Student: The target is a Staphylococcus head-tail connector protein, possibly one domain of it: MLTLELEDVKDRLRIDHDFDDDEIEGLIIASEQQVQGAVSGYGKADAFYEENMLYRLAVINQVGHHYENRSSSSQFAKHDVPHSSLALIQSLRGAYAVWKLDASNTE

The starting binder is a nanobody: QVQLVESGGGSVQPGGSLRLSCVVSGYSIDDLAIGWFRQVPGKGLEWVSGIDGFDGRLYYADSVKGRFTISQDNAKNTVYLQMNSLKPEDTAMYYCAAFYVRYQGGLLQAYWGKGTQVTVSS

Predicted structure:
């Protein structure tokens, strides 16, 4: 919700229909919470996530994982964050640590 | 698979300029997001700039805005980082990394280049 629009996400997932729009919007919200939770904690660093390429990609990957898993086996449902998102999450954690220090210094 | 090779590093005085190149092979940069990162010994990786090949969006860390410009040349499958008004604080090993712009399913990893050194000193 904070930084991603439904149609942009659908383009990245190669979805060209409207059947699942309400579900995808819910998955975007949930995926933003999961990624932010893994990086900073949800609701704690809104400015860090604005105009953030790695964050956008991490959320898109997370939505894709949940959307694909909605119709497939439970083996995907056993992971909070898929391996494809781990590199992005690790990069975001590093960037967040630097951003957090800069924000506290310029307060 | 996706391979990245950085070049263009070197030594320059403060206020000088350098242009880094990230040559990508094995995949089109239209299907990748390319990020530049830098690392000073003993510190973690700092994200510097990025370009999303899918929508053409450009991204910059606050510390480099107005001084660095990221761009791409699709004919050469290459991303550039033009670094102007260089400061001693910009001294670091610079890496490019590639990420898929669309969901691919399964296990995907970031692809990294080997790095190119930038040294800014009097």
């Amino acid at each position: 919700m904070l930084t991603l629009e439904l149609e942009d996400v659908k383009d990245r997932l190669r979805i060209d229909h409207d059947f699942d729009d309400d579900e995808i919007e819910g998955l975007i919200i949930a995926s933003e919470q999961q990624v932010q939770g893994a990086v900073s904690g949800y609701g704690k660093a809104d400015a860090f996530y604005e105009e953030n390429m790695l964050y956008r990609l991490a959320v898109i990957n997370q939505v894709g994982h949940h959307y694909e898993n909605r119709s497939s086996s439970s083996q995907f449902a056993k992971h909070d964050v898929p391996h494809s998102s781990l590199a992005l999450i690790q990069s975001l954690r590093g960037a967040y640590a630097v951003w957090k220090l800069d924000a506290s210094n310029t307060e | 698979q996706v391979q990245l090779v950085e070049s263009g590093g070197g030594s320059v005085q403060p206020g000088g300029s350098l242009r880094l190149s990230c040559v990508v092979s094995g995949y089109s940069i239209d299907d990748l997001a390319i990020g530049w990162f830098r690392q000073v010994p003993g510190k973690g990786l700092e994200w510097v700039s990025g370009i999303d090949g899918f929508d053409g969006r450009l991204y910059y860390a606050d510390s480099v805005k107005g001084r660095f410009t990221i761009s791409q040349d699709n004919a050469k499958n290459t991303v550039y980082l033009q670094m102007n008004s260089l400061k001693p604080e910009d001294t670091a090993m610079y890496y490019c990394a590639a990420f898929y712009v669309r969901y691919q399913g399964g296990l995907l990893q970031a692809y990294w280049g080997k790095g190119t050194q930038v040294t800014v000193s009097s």

Where do they meet?

Tutor: On a mostly helical site. With each chain numbered sequentially, without antibody numbering, the binder's CDR2 and CDR3 meet target R12, while framework and CDR3 residues cover target L54, L57 and L88. Every structure and binding outcome here is computed, not measured.

Student: True or false: in the first round, F99V/Y103E costs the binder some binding.

Tutor: True, much predicted binding is lost, and no reliable pose remains. Binder F99 had covered target L54, L57 and L88, while Y103 lay against target L13, N61, G64 and H65 and hydrogen-bonded to E68. Losing both rings and bringing an acid near E68 probably hurts.

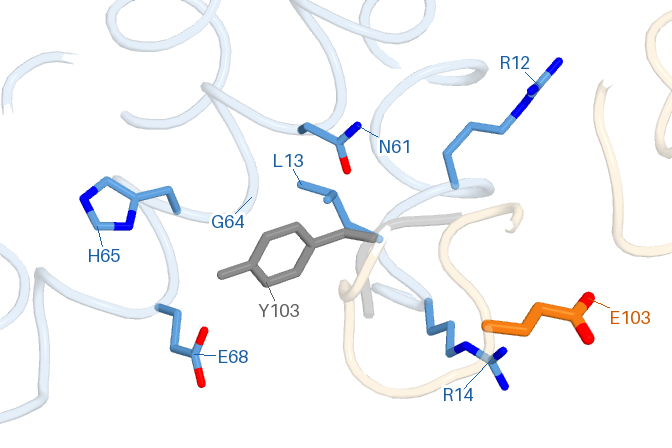
Y103E near target H65 and E68, overlaid on the earlier pose, with the old side chain gray, the new orange and target residues blue. The close-ups each come from a single predicted structure, whose polar contacts are dashed; some don't hold up in repeat predictions, and the text doesn't count them.

Student: Any binding benefit from G50N/V101L?

Tutor: None. It's a large predicted liability, with no dependable pose. Binder G50 had grazed target M53, and V101's backbone bonded to target R12. The larger replacements may not fit.

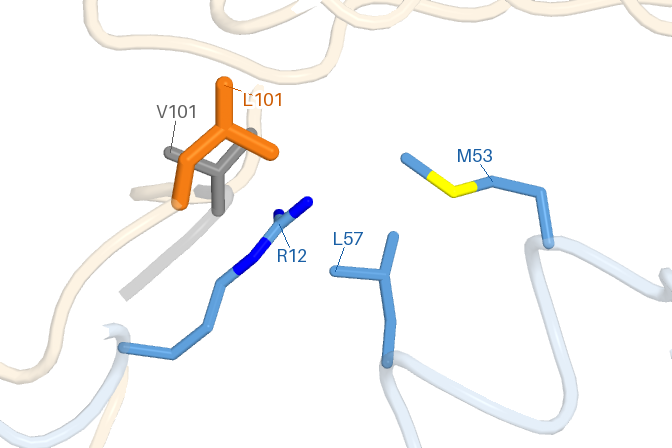
V101L with target R12, M53 and L57.

Student: Tell me whether Y103N/L107V leaves binding better or worse than the running best.

Tutor: Far worse, as modelled. Of Y103's contacts, asparagine keeps only target L13, and binder V101 loses its bond to target R12. Position 107 skims target S84 either way, so the missing ring is the likelier cause.

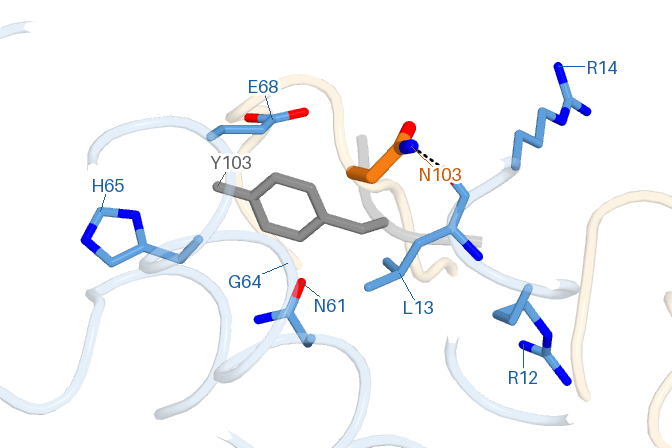
Y103N with target L13, H65 and E68.

Student: Is the R102Q/Y103V variant a weaker or stronger partner?

Tutor: Much weaker, the prediction suggests. Glutamine gives up R102's packing on target R12 and R14. Valine reaches only target L13 and E68, without tyrosine's hydrogen bonds, and seems too short for this spot.

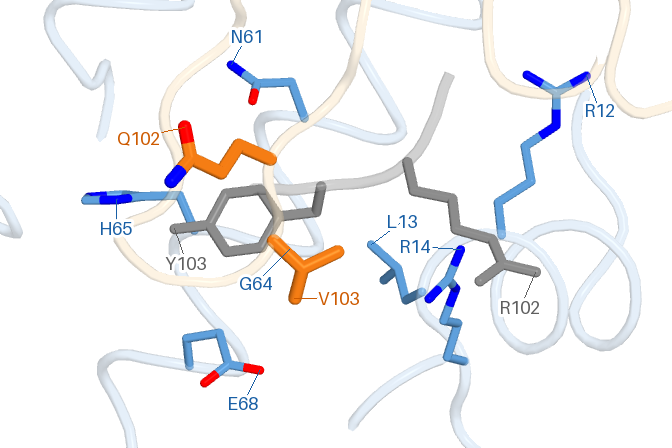
Y103V and R102Q with target R12, L13, R14 and E68.

Student: How does A33V/R102D look for binding?

Tutor: Poor; predicted binding deteriorates sharply and the pose becomes uncertain. An acid might seem a better neighbour for target R14, but it sacrifices arginine's long packing surface. Valine may also crowd target M53, where binder A33 rested.

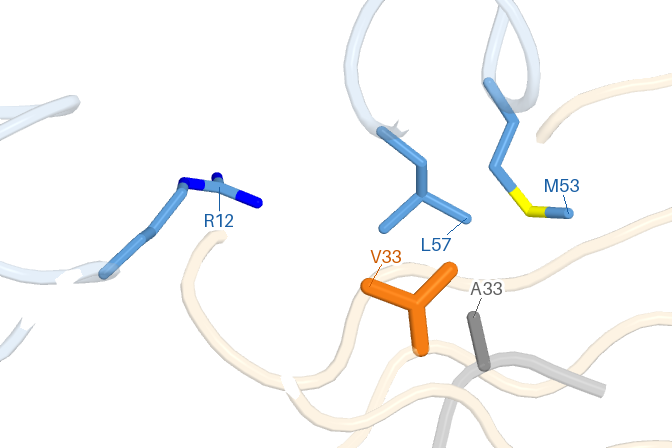
A33V with target R12, M53 and L57.

Student: Does the binder bind better with F54W/Y59R?

Tutor: No, it's predicted to be far worse, with no settled pose. In CDR2, F54 had touched target D11 and R12, while Y59 covered target E51, N52 and M53 and hydrogen-bonded to R56. An arginine there may repel R56.

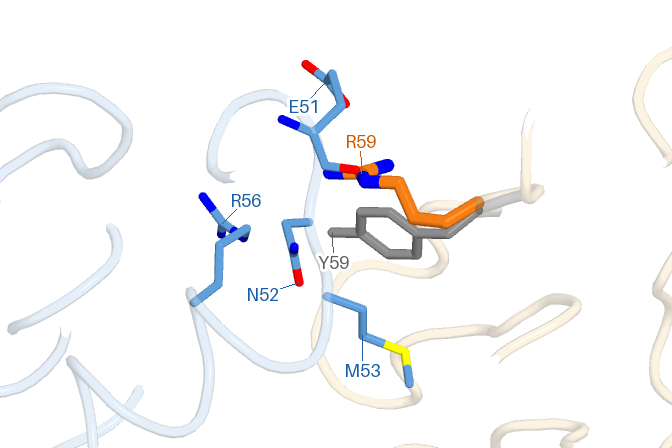
Y59R on the earlier pose, with target E51, N52, M53 and R56.

Student: True or false: D52N/Y103D would cost some binding.

Tutor: True, the computed loss is large, and the binder can't be placed reliably. Binder D52 loses the charge behind its salt bridge to target R12, and Y103's ring becomes an acid near target E68. Either could be responsible.

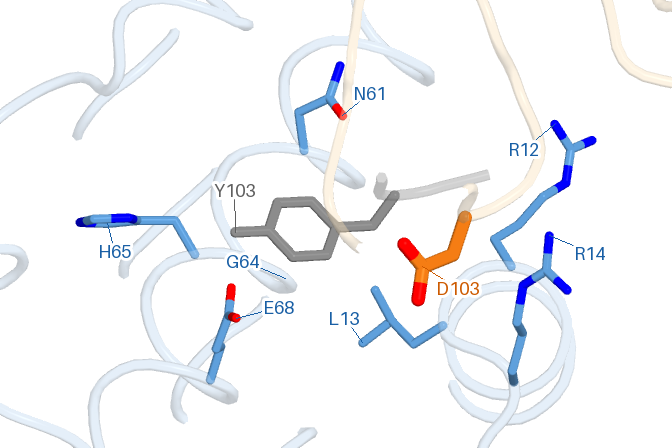
Y103D on the earlier pose, with target R12, H65 and E68.

Student: Any benefit from F54Y/F99L?

Tutor: No predicted benefit, no harm. Binder Y54 adds a hydrogen bond to target D11, while L99 keeps target L57 and L88 but loses L54. These may offset each other. The starting design remains the running best.

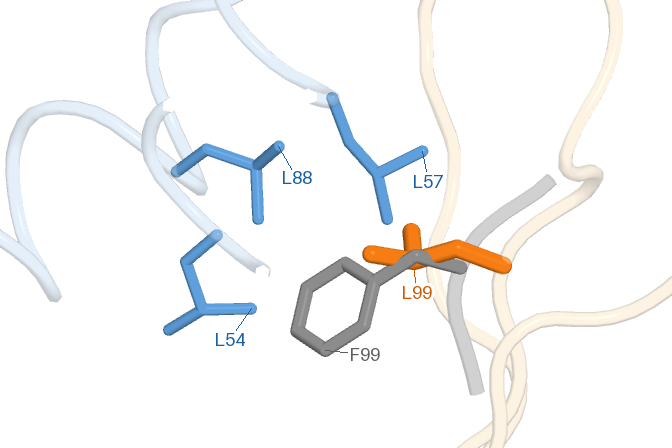
F99L with target L54, L57 and L88.

Student: Tell me whether R57Y/L108Y leaves binding better or worse.

Tutor: Better, by prediction, so both mutations carry forward. In CDR3, L108 packed only against target S84, whereas tyrosine also reaches A87 and L88. In CDR2, R57Y removes a positive charge beside target R56. Broader packing and less repulsion may both contribute.

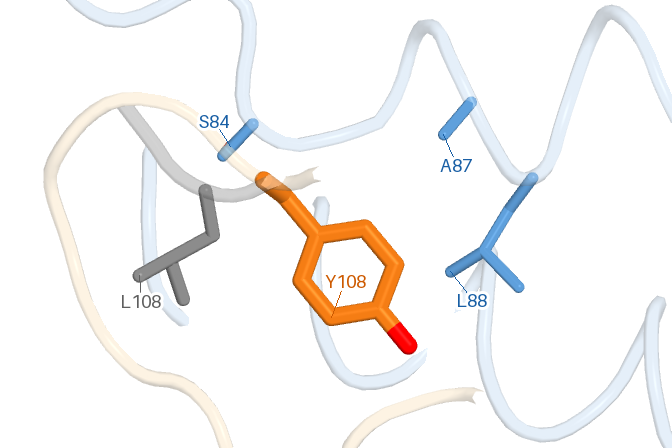
L108Y with target S84, A87 and L88.

Student: Is the Y59F/G106P variant a weaker or stronger partner?

Tutor: Neither, as modelled, so it isn't kept. Binder F59 still covers target E51, N52 and M53, trading R56 for L2, which suggests the hydroxyl is dispensable. Proline loses only G106's glancing contact with target S84.

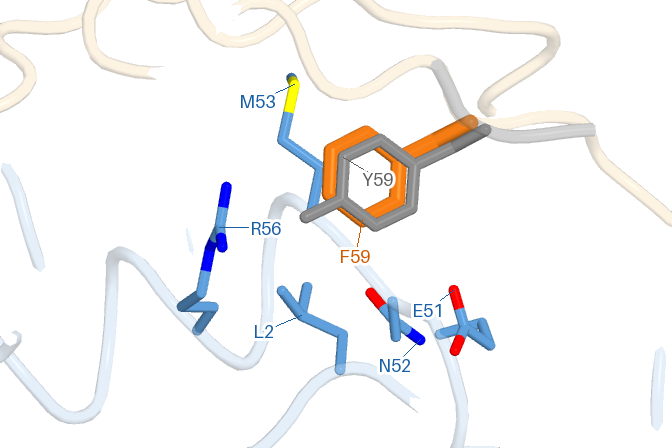
Y59F with target L2, E51, N52, M53 and R56.

Student: How does R102W/Y103S look?

Tutor: Poor; computed binding drops steeply and the pose shifts. Serine holds none of Y103's contacts, and tryptophan merely brushes target L13 and E68 instead of lying against R12 and R14. A ring next door apparently can't stand in for the tyrosine.

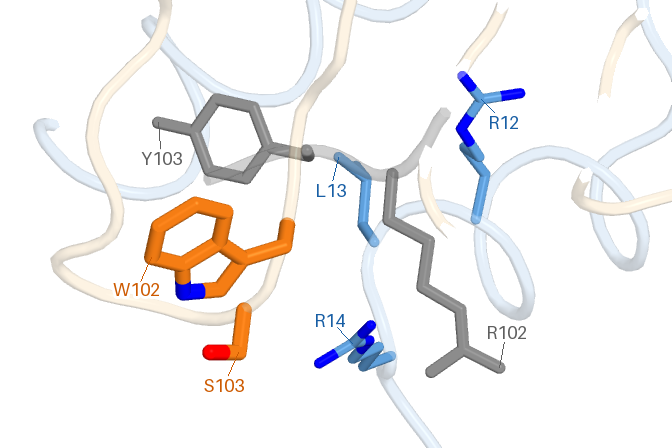
Y103S and R102W with target R12, L13 and R14, the old binder overlaid on the new pose.

Student: Does the binder bind better with Y100F/A110I?

Tutor: Yes, better in the prediction, and this becomes the running best. In CDR3, A110 hardly reached target A87, but isoleucine packs against A87 and L88. Binder Y108 also gains target N61 and a backbone hydrogen bond with S84. Position 100 only grazes target L57 either way, so the added hydrophobic bulk at 110 is the likelier contributor.

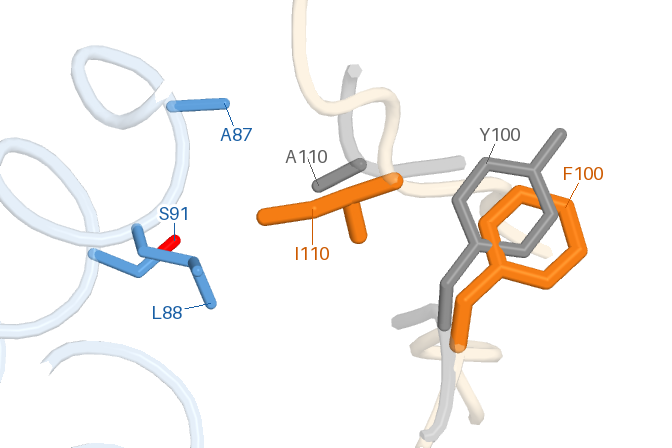
A110I and Y100F with target A87, L88 and S91.

Student: True or false: D55Y/Y108F would cost some binding.

Tutor: True, a large loss is predicted, with no trustworthy pose. Binder D55 sat near target D8, a like charge, but formed a salt bridge with R12 that tyrosine can't make. Y108, which lay against target N61 and L88, loses its hydroxyl too, so the cause is unresolved.

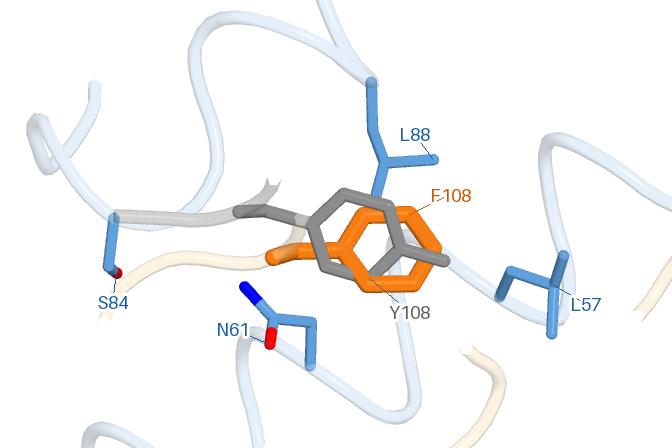
Y108F on the earlier pose, with target N61, S84 and L88.

Student: Any benefit from L107I/Y108F?

Tutor: None. It's a major modelled liability. Binder I107 makes less contact with target H83, and F108 keeps target L88 but loses N61 and the backbone bond to S84. The hydroxyl may help seat the ring by polar N61, though neither mutation is tested alone.

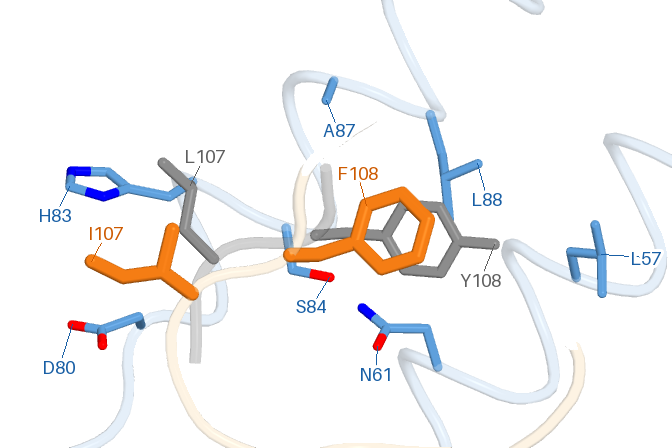
Y108F and L107I with target N61, H83, S84 and L88.

Student: Tell me whether Y57R/Y108L leaves binding better or worse.

Tutor: Far worse, as computed. Both positions revert to their starting residues. Binder R57 forms a salt bridge with target E51, where tyrosine hydrogen-bonded, but again sits beside target R56. L108 keeps target S84 and L88 but loses N61. Repulsion and reduced packing plausibly outweigh the bridge.

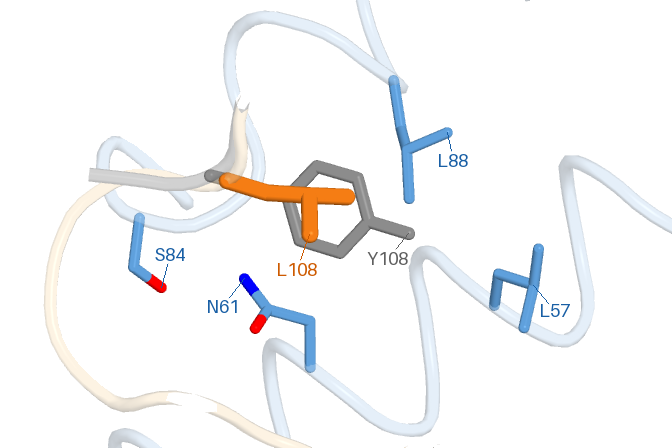
Y108L with target N61, S84 and L88.

Student: Is the G35L/I110W variant a weaker or stronger partner?

Tutor: Much weaker, by prediction. Binder L35 in CDR1 reaches target L57, and W110 trades target A87 for S84. But the pose shifts, and binder A33, F37 and E46 lose target M53, L54 and V98, respectively. The extra bulk probably displaces the binder.

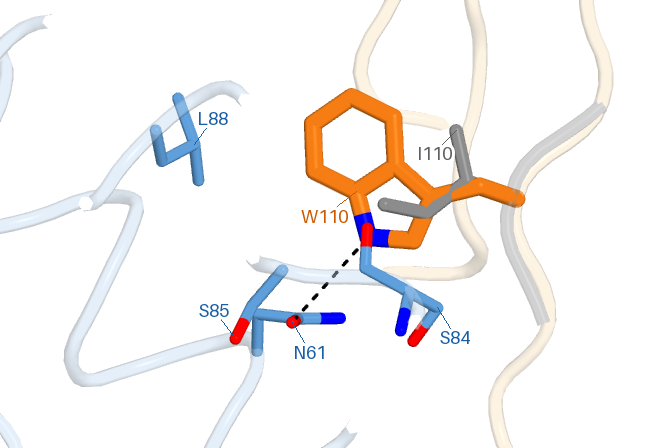
I110W with target N61, S84 and L88, the old binder overlaid on the new pose.

Student: How does F54W/F100W look?

Tutor: Unremarkable, with predicted binding about unchanged, so neither is kept. Binder W54 retains target D11 and R12 and adds a hydrogen bond to D11, while W100 still only skims target L57. This hints that Y59R was the trouble in F54W/Y59R, although the background differs.

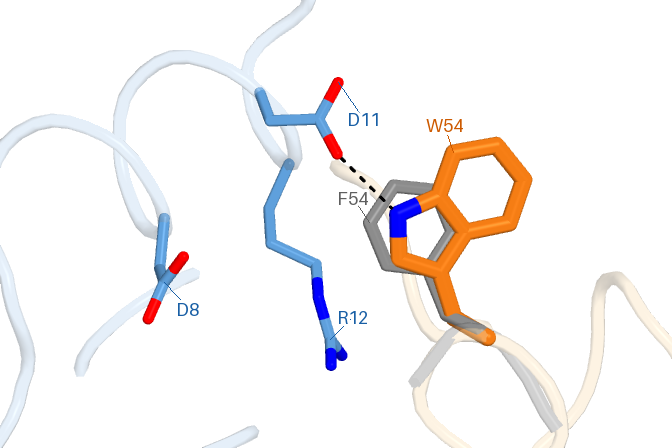
F54W with target D8, D11 and R12.

Student: Does the binder bind better with V101I/Y103T?

Tutor: No, far worse in the model, with no convincing pose. Both original residues bonded to target R12 through their backbones. Threonine has those backbone atoms too, but lacks the ring that probably holds them in place.

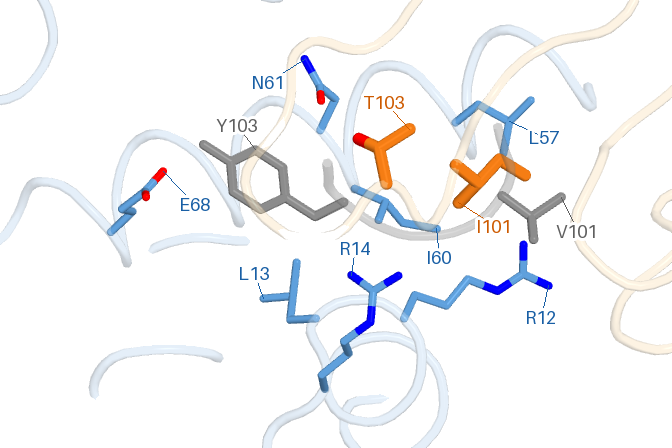
Y103T and V101I on the earlier pose, with target R12, L13, N61 and E68.

Student: Which design comes out best overall?

Tutor: The one carrying R57Y/Y100F/L108Y/A110I. It has a confidently modelled interface and is predicted to bind far better than the start: QVQLVESGGGSVQPGGSLRLSCVVSGYSIDDLAIGWFRQVPGKGLEWVSGIDGFDGYLYYADSVKGRFTISQDNAKNTVYLQMNSLKPEDTAMYYCAAFFVRYQGGLYQIYWGKGTQVTVSS

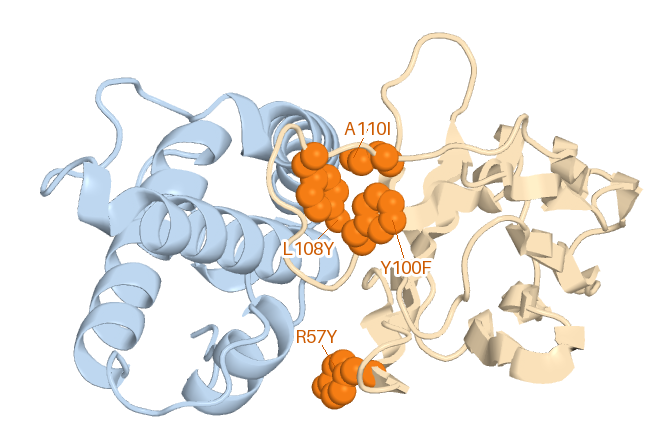
The final complex, target pale blue and binder pale orange, with the mutated side chains as orange spheres.

Student: So what does this target want from a binder?

Tutor: The predictions favor tyrosine at binder 103, packed among target L13, N61 and H65 and bonded to E68. They favor covering target L88 and its neighbours with Y108 and a medium-sized hydrophobic residue at 110, and neutral tyrosine over arginine at 57. Binder D52 and D55 pair with target R12, while A33, F37 and F99 cover the hydrophobic patch around target M53 and L54. Other aromatics appear tolerated at binder 54, 59 and 100.

The predictions argue against small or acidic replacements at 103, positive charge near target R56, removing the acids beside target R12, and heavy bulk at binder 35 and 110 together. Because the mutations come in pairs, each single-position preference remains an inference.